# Mutating an antibody Fv against RecX

The surface this antibody covers on RecX, a regulatory protein from Actinomycetota, consists mainly of two helices and the short loop between them. It mixes exposed hydrophobic side chains with many charged ones.

Target sequence: MAHLKKRGIEDDIAHATIFRLQEAGLINDAEFAKAWTQSRHNSKKLSKRIIAGELRVRGVDQNSIDEALEEIDSEDEYRMAFSLAMKKYATMSRLEADVQIRRIQSLLQRKGFGFDIIGRVIRELDIHSGEQR

Starting Fv: VH: EVQLVESGGGLVQPGGSLRLSCAASGFTFSDYYMHWVRQAPGKGLEWVASIFQDGSRTYYADSVKGRFTISADTSKNTAYLQMNSLRAEDTAVYYCARLEFPEDPDHDYWGQGTLVTVSS VL: DIQMTQSPSSLSASVGDRVTITCRASQSIGLSLAWYQQKPGKAPKLLIYSASKLQSGVPSRFSGSRSGTDFTLTISSLQPEDFATYYCQQRLVLPLTFGQGTKVEIK

The two are predicted to dock like this:
Amino acid sequence: MAHLKKRGIEDDIAHATIFRLQEAGLINDAEFAKAWTQSRHNSKKLSKRIIAGELRVRGVDQNSIDEALEEIDSEDEYRMAFSLAMKKYATMSRLEADVQIRRIQSLLQRKGFGFDIIGRVIRELDIHSGEQR
Amino acid sequence: EVQLVESGGGLVQPGGSLRLSCAASGFTFSDYYMHWVRQAPGKGLEWVASIFQDGSRTYYADSVKGRFTISADTSKNTAYLQMNSLRAEDTAVYYCARLEFPEDPDHDYWGQGTLVTVSS
Amino acid sequence: DIQMTQSPSSLSASVGDRVTITCRASQSIGLSLAWYQQKPGKAPKLLIYSASKLQSGVPSRFSGSRSGTDFTLTISSLQPEDFATYYCQQRLVLPLTFGQGTKVEIK
């Protein structure tokens, strides 16, 4: 808990600093896109698709967006999705397996993860009702 | 009442093009995947393409990659399938469907289908 | 890709019979399995979701079960309106894949 509180304060400072640098003209769109992407991905666990949307709304050109997002590989995105799913799963021990699966899928979909990542996470969690032979 | 209605099917020659539409009513066209599934005459069901409703993610079956393009217009609650370079094996009834990862299973919906015939 | 192997491809049965249709996934899909009924000229109709859950409005004579990657649709007492083609479908990963279908015919 103390580590998460400290990290949250540092992330807020980083976001504000990135904004101030762009406002002052001290960083260009490409530099802003990279800094923003790393901050949003690492601190808020946002997917590449959501980060791309944030950058487009701010008027960043597509080449700068693409370059910034290339630094996030598919395994990192999977690990982030899996971490979120595990946290959600831990809160649902009393629910039936089909409900657990659907809620995890809904969470990951709302966070902007793709069908391929979501399916992989659900398979790796290996959630079932205990129906075995 | 939730409805999905396909349109735009018809007869077309090999190499031709068609655009299918899937008009949705009775729910907001957002935050869900829409799918196109086809069924050749006398055959089973085959997935064709999927789109996340804001257009940010699209997926295609290998059999149609490079020839078909799925898109959506959230302001019209409509999904589209642009089919180019059509072949005889694309002849099928095309269904649009909302097949969800929802907490509410009542959100699984199919349209009535629209027939595409690719023939000389 | 996950292959869905459905059997039998067809069967003949009488009203009142117990009918069993099976579907095997080539890889683990957990509970992400649906069963559909389709009549000629109509769209597929969802019967069972999450392997064993009965869709609203579907008669209780329909049931689904899972053992590992093996899934079963059972009709406990076949009715005249149950003569149709049945499909299983996995919906965990793309491509979404269907069994080849089972045609249930009146004897």

Heavy- and light-chain residues carry the prefixes H: and L:, target residues carry none, and numbering is sequential along each chain. Every structure and effect on binding described here is computed rather than measured. Each round mutates the incumbent, the best design so far, and is judged against it.

## 1. L:L92Q

In silico, the affinity of L:L92Q declines relative to the incumbent. The CDR-L3 leucine lies against G119 and I122, whereas the variant cannot be placed reliably. A polar amide is probably a poor match for this nonpolar stretch of helix.

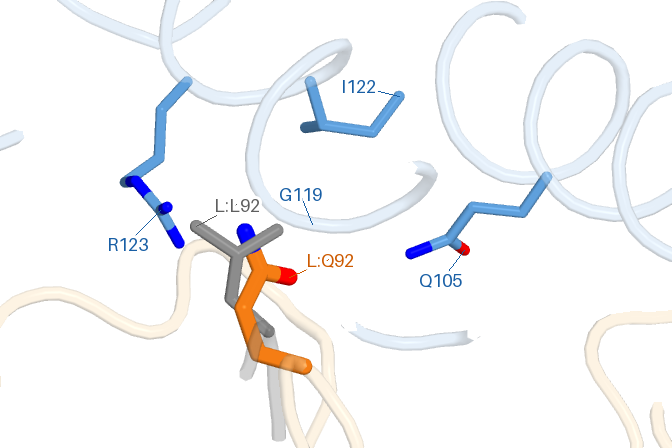
L:L92Q near Q105, G119, I122 and R123, with the old side chain gray, the new one orange and target residues blue. Dashes in these pictures mark polar contacts in a single prediction; the discussion ignores those that don't recur across predictions.

## 2. H:Y33R

H:Y33R is predicted to be a worse binder. The CDR-H1 tyrosine rests on Q109 and F115; with arginine, the binding mode becomes uncertain. A flexible cation may be unable to replace what tyrosine offers beside F115.

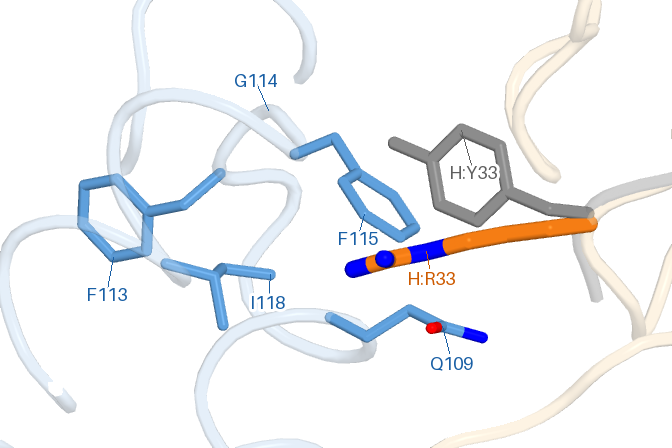
H:Y33R, overlaid on the earlier design's pose, with Q109, F113, G114, F115 and I118.

## 3. H:Y33F/L:L96M

Scoring places H:Y33F/L:L96M below the incumbent, and no dependable complex emerges. Phenylalanine keeps the ring that meets Q109 and F115 but lacks the hydroxyl, while L:L96 only grazes F115. The hydroxyl may matter, although either mutation could be responsible.

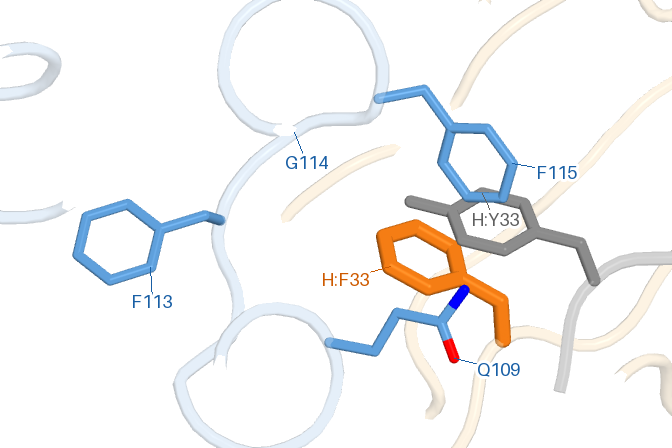
H:Y33F with Q109, F113, G114 and F115.

## 4. H:Y33L/L:L94Y

With H:Y33L/L:L94Y, modelled binding drops. Both original residues contact F115, and exchanging their aromatic and aliphatic characters leaves the pose unresolved. Every replacement of H:Y33 so far is unfavorable, though only arginine is tested alone.

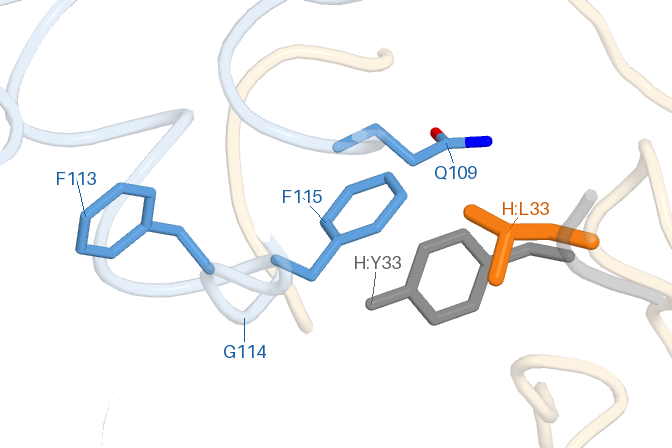
H:Y33L, overlaid on the earlier design's pose, with Q109, F113, G114 and F115.

## 5. H:E103I

The computed affinity of H:E103I falls below the incumbent's. The CDR-H3 glutamate lies against R103, and the isoleucine variant has no trustworthy placement. An acid plausibly suits this arginine-rich surface better than a branched hydrocarbon does.

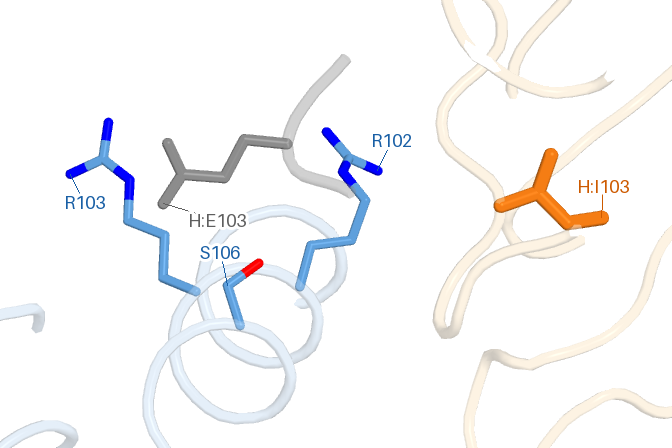
H:E103I, overlaid on the earlier design's pose, with R102, R103 and S106.

## 6. L:L94V

L:L94V gives a weaker predicted binder, again without a settled pose. The CDR-L3 leucine contacts F115. Valine is also hydrophobic but shorter, so reach and shape may matter here.

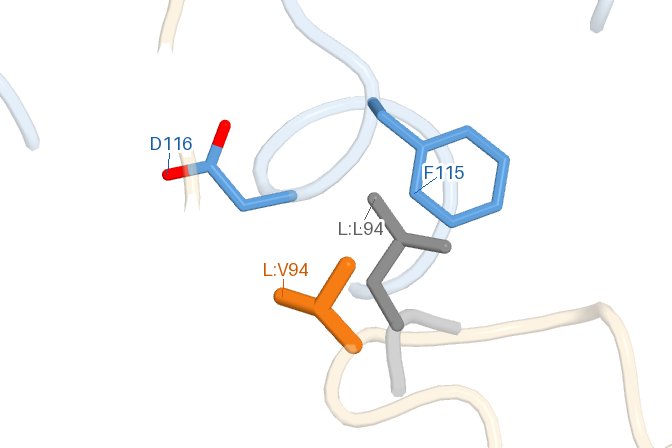
L:L94V with F115 and D116.

## 7. H:R57M/L:S32A

Scoring puts H:R57M/L:S32A beneath the incumbent, with its orientation in doubt. In CDR-H2, H:R57 hydrogen-bonds to the G112 backbone and covers F113 and G114; in CDR-L1, L:S32 brushes Q105. Both mutations remove polar groups, and their effects cannot be separated.

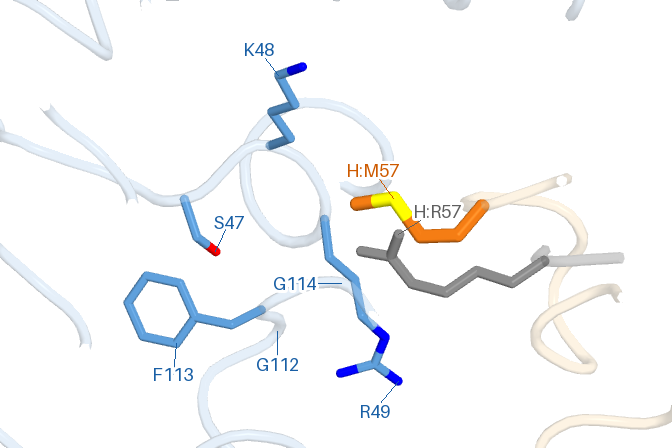
H:R57M with S47, K48, R49, G112, F113 and G114.

## 8. L:V93A

On trying L:V93A, binding rises in the model, and the variant becomes the incumbent. The CDR-L3 valine skims F115, G119 and R123; alanine skims only F115 and R123. Elsewhere, H:Y33 gains a hydrogen bond to the F115 backbone, and framework residue L:R66 forms a salt bridge with D126. The smaller side chain may let this particular design settle differently.

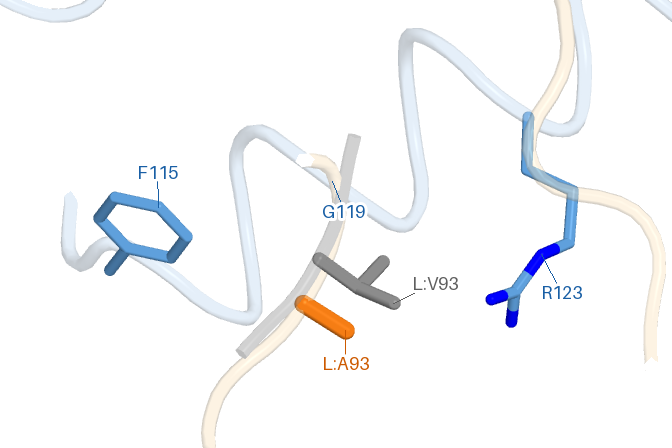
L:V93A with F115, G119 and R123.

## 9. H:F101E/L:G30A

In silico, H:F101E/L:G30A improves on the incumbent's affinity, and both mutations are kept. H:F101, which initially met Q105 and F115, has no persistent contact by this stage, and glutamate just reaches Q109. In CDR-L1, alanine rests on D126, which glycine only grazed.

L:S28 gains packing against R123, while H:Y33 loses hydrogen bonds to the F113 and F115 backbones and H:R57 loses a salt bridge with E77. Added acidity near a basic helix, or the new methyl group, could outweigh these losses, but neither is tested alone.

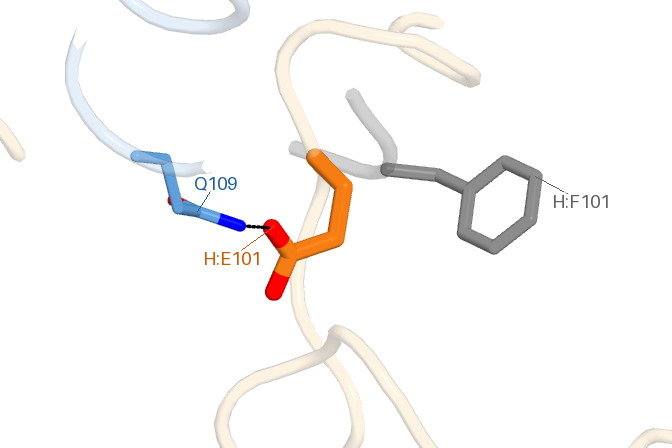
H:F101E with Q109.

## 10. H:R57N/L:Q27W

H:R57N/L:Q27W brings essentially no change in predicted binding and is not retained. Asparagine gives up the arginine's contacts with G112, F113 and G114 and meets R49 instead. The CDR-L1 tryptophan lies against R123, which glutamine scarcely reached. A loss and a gain may cancel, or both may be minor.

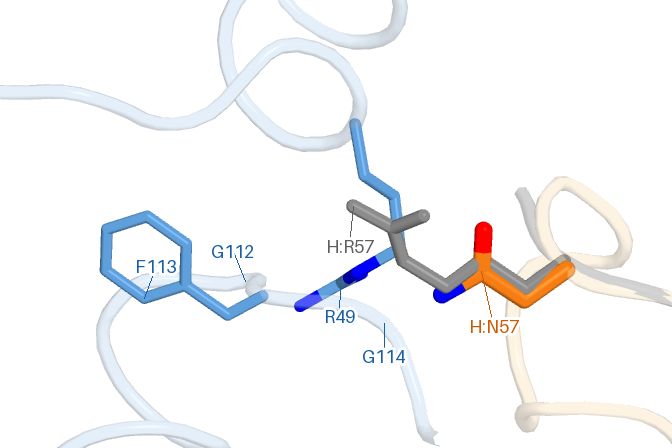
H:R57N, with the old binder overlaid on the new pose, beside R49, G112, F113 and G114.

## 11. L:K53R

Scoring places L:K53R about level with the incumbent, which stays. At this CDR-L2 position, both lysine and arginine contact D98 and form a salt bridge with it. Arginine also brings its positive charge close to R102, with no evident net cost.

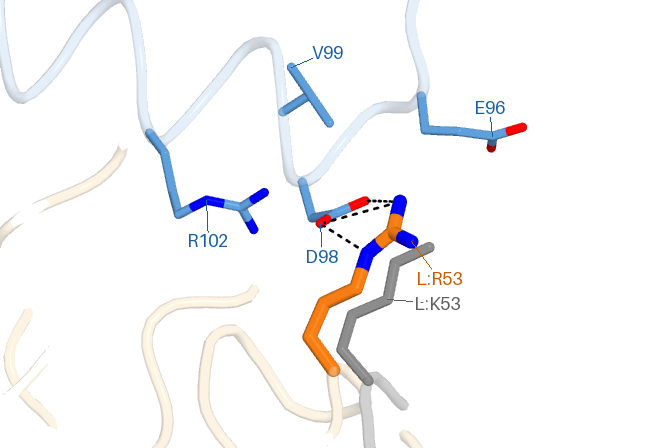
L:K53R with E96, D98, V99 and R102.

## 12. L:L92F

With L:L92F, modelled binding drops. Phenylalanine keeps the leucine's contacts with G119, I122 and R123, but L:S28 loses its packing on R123 and L:L31 leaves A97 and I101. The heavy chain gains contacts with R110, G112 and the F113 backbone. The bulkier ring may tilt the Fv at the light chain's expense; together with round 1, this suggests a preference for a medium-sized hydrophobic residue.

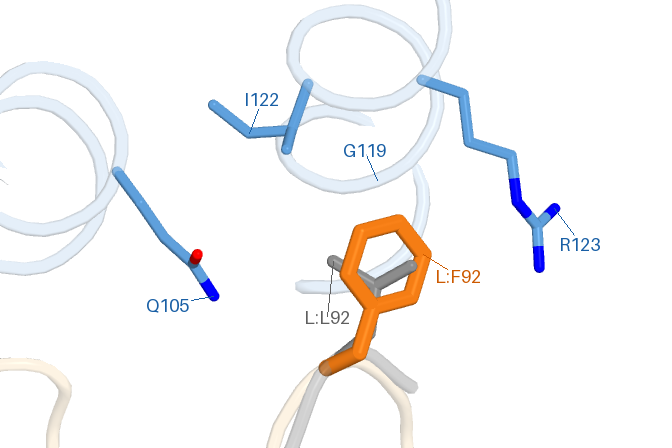
L:L92F, with the old binder overlaid on the new pose, beside Q105, G119, I122 and R123.

## 13. L:K53G

The computed affinity of L:K53G exceeds the incumbent's, and the mutation is carried forward. Glycine forfeits the D98 salt bridge and makes no lasting contact itself. Across the interface, H:Y32 now packs against and hydrogen-bonds to R110, and H:Y33 regains the F113 backbone, although H:Y33 leaves Q109 and L:L31 leaves A97. Since arginine is neutral and glycine favorable, removing a long cation near R102 may allow a better overall fit.

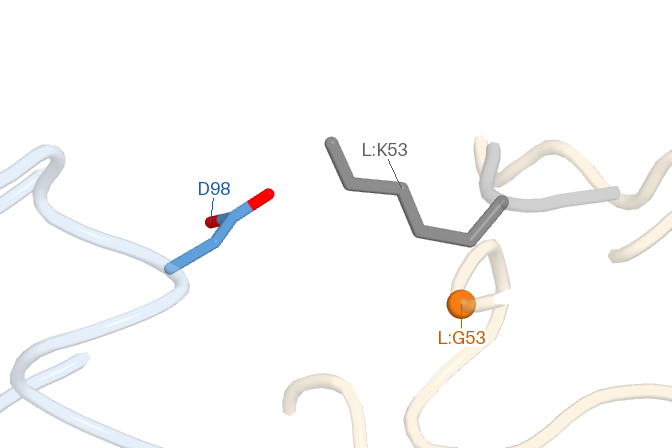
L:K53G with D98.

## 14. H:Y59W

H:Y59W is a poorer binder by prediction. The CDR-H2 tyrosine hydrogen-bonds to the F115 backbone, whereas tryptophan merely rests against F115. The bond between H:Y32 and R110 also disappears. Extra aromatic surface apparently does not make up for these polar contacts.

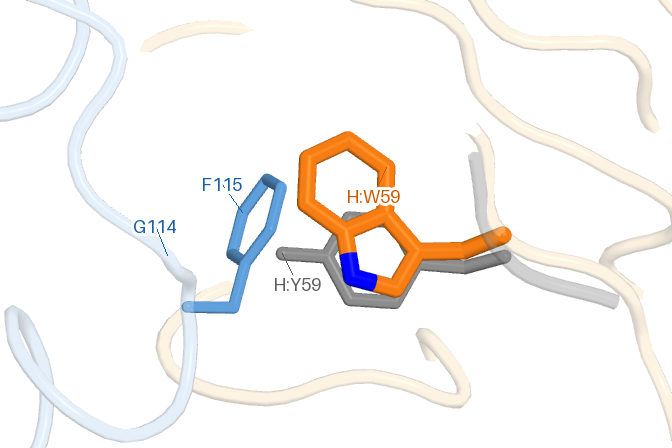
H:Y59W with G114 and F115.

## 15. L:A93V

Scoring leaves L:A93V on a par with the incumbent, so alanine stays. Valine restores a glancing contact with G119, alongside those with F115 and R123. The advantage of alanine in round 8 may therefore depend on the surrounding sequence; the local contacts do not explain the difference.

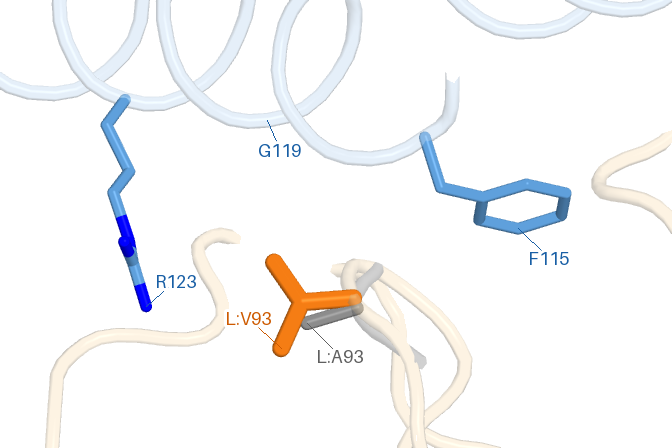
L:A93V with F115, G119 and R123.

## The resulting design and its interface

The best design comes from round 13 and carries H:F101E/L:G30A/L:K53G/L:V93A. It is predicted to bind far better than the starting Fv, with moderate confidence in the modelled interface.

Final Fv: VH: EVQLVESGGGLVQPGGSLRLSCAASGFTFSDYYMHWVRQAPGKGLEWVASIFQDGSRTYYADSVKGRFTISADTSKNTAYLQMNSLRAEDTAVYYCARLEEPEDPDHDYWGQGTLVTVSS VL: DIQMTQSPSSLSASVGDRVTITCRASQSIALSLAWYQQKPGKAPKLLIYSASGLQSGVPSRFSGSRSGTDFTLTISSLQPEDFATYYCQQRLALPLTFGQGTKVEIK

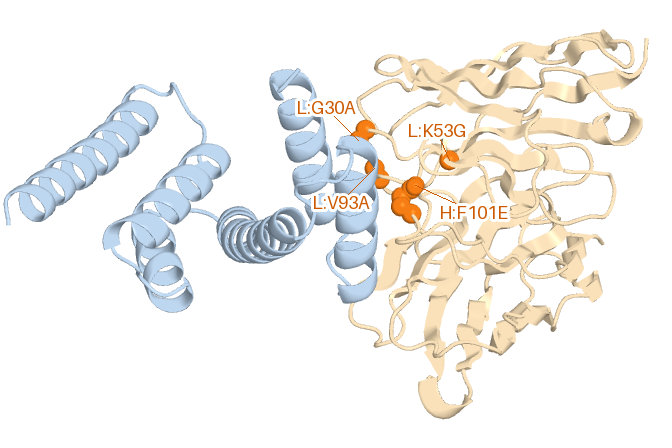
The final complex, with the target pale blue, the binder pale orange and side chains that differ from the start as orange spheres.

The predictions favor a hydrophobic center around F115, formed by H:Y33, H:H35 and L:L94, with L:L92 on the neighboring G119, I122 and R123. Tyrosines at H:33 and H:59 supply hydrogen bonds to the F113 and F115 backbones. H:R57 binds G112 and E77, although it may be replaceable.

For the basic surface, the models favor an acidic CDR-H3: H:E100 pairs with R110, H:E103 with K88 and H:D104 with R103, while the loop's backbone bonds to R102, R103, S106 and Q109. Of these acids, only H:E103 is probed by removal. H:Y32 adds a hydrogen bond to R110, L:L31 covers D98 and I101, and L:A30 and L:R66 meet D126. Glycine is preferred at L:53 despite the lost salt bridge, and either alanine or valine serves at L:93.

The changes to avoid, on these predictions, are replacing H:Y33 or H:Y59, putting a hydrophobic residue in place of H:E103, shortening L:L94, and making L:L92 polar or bulkier.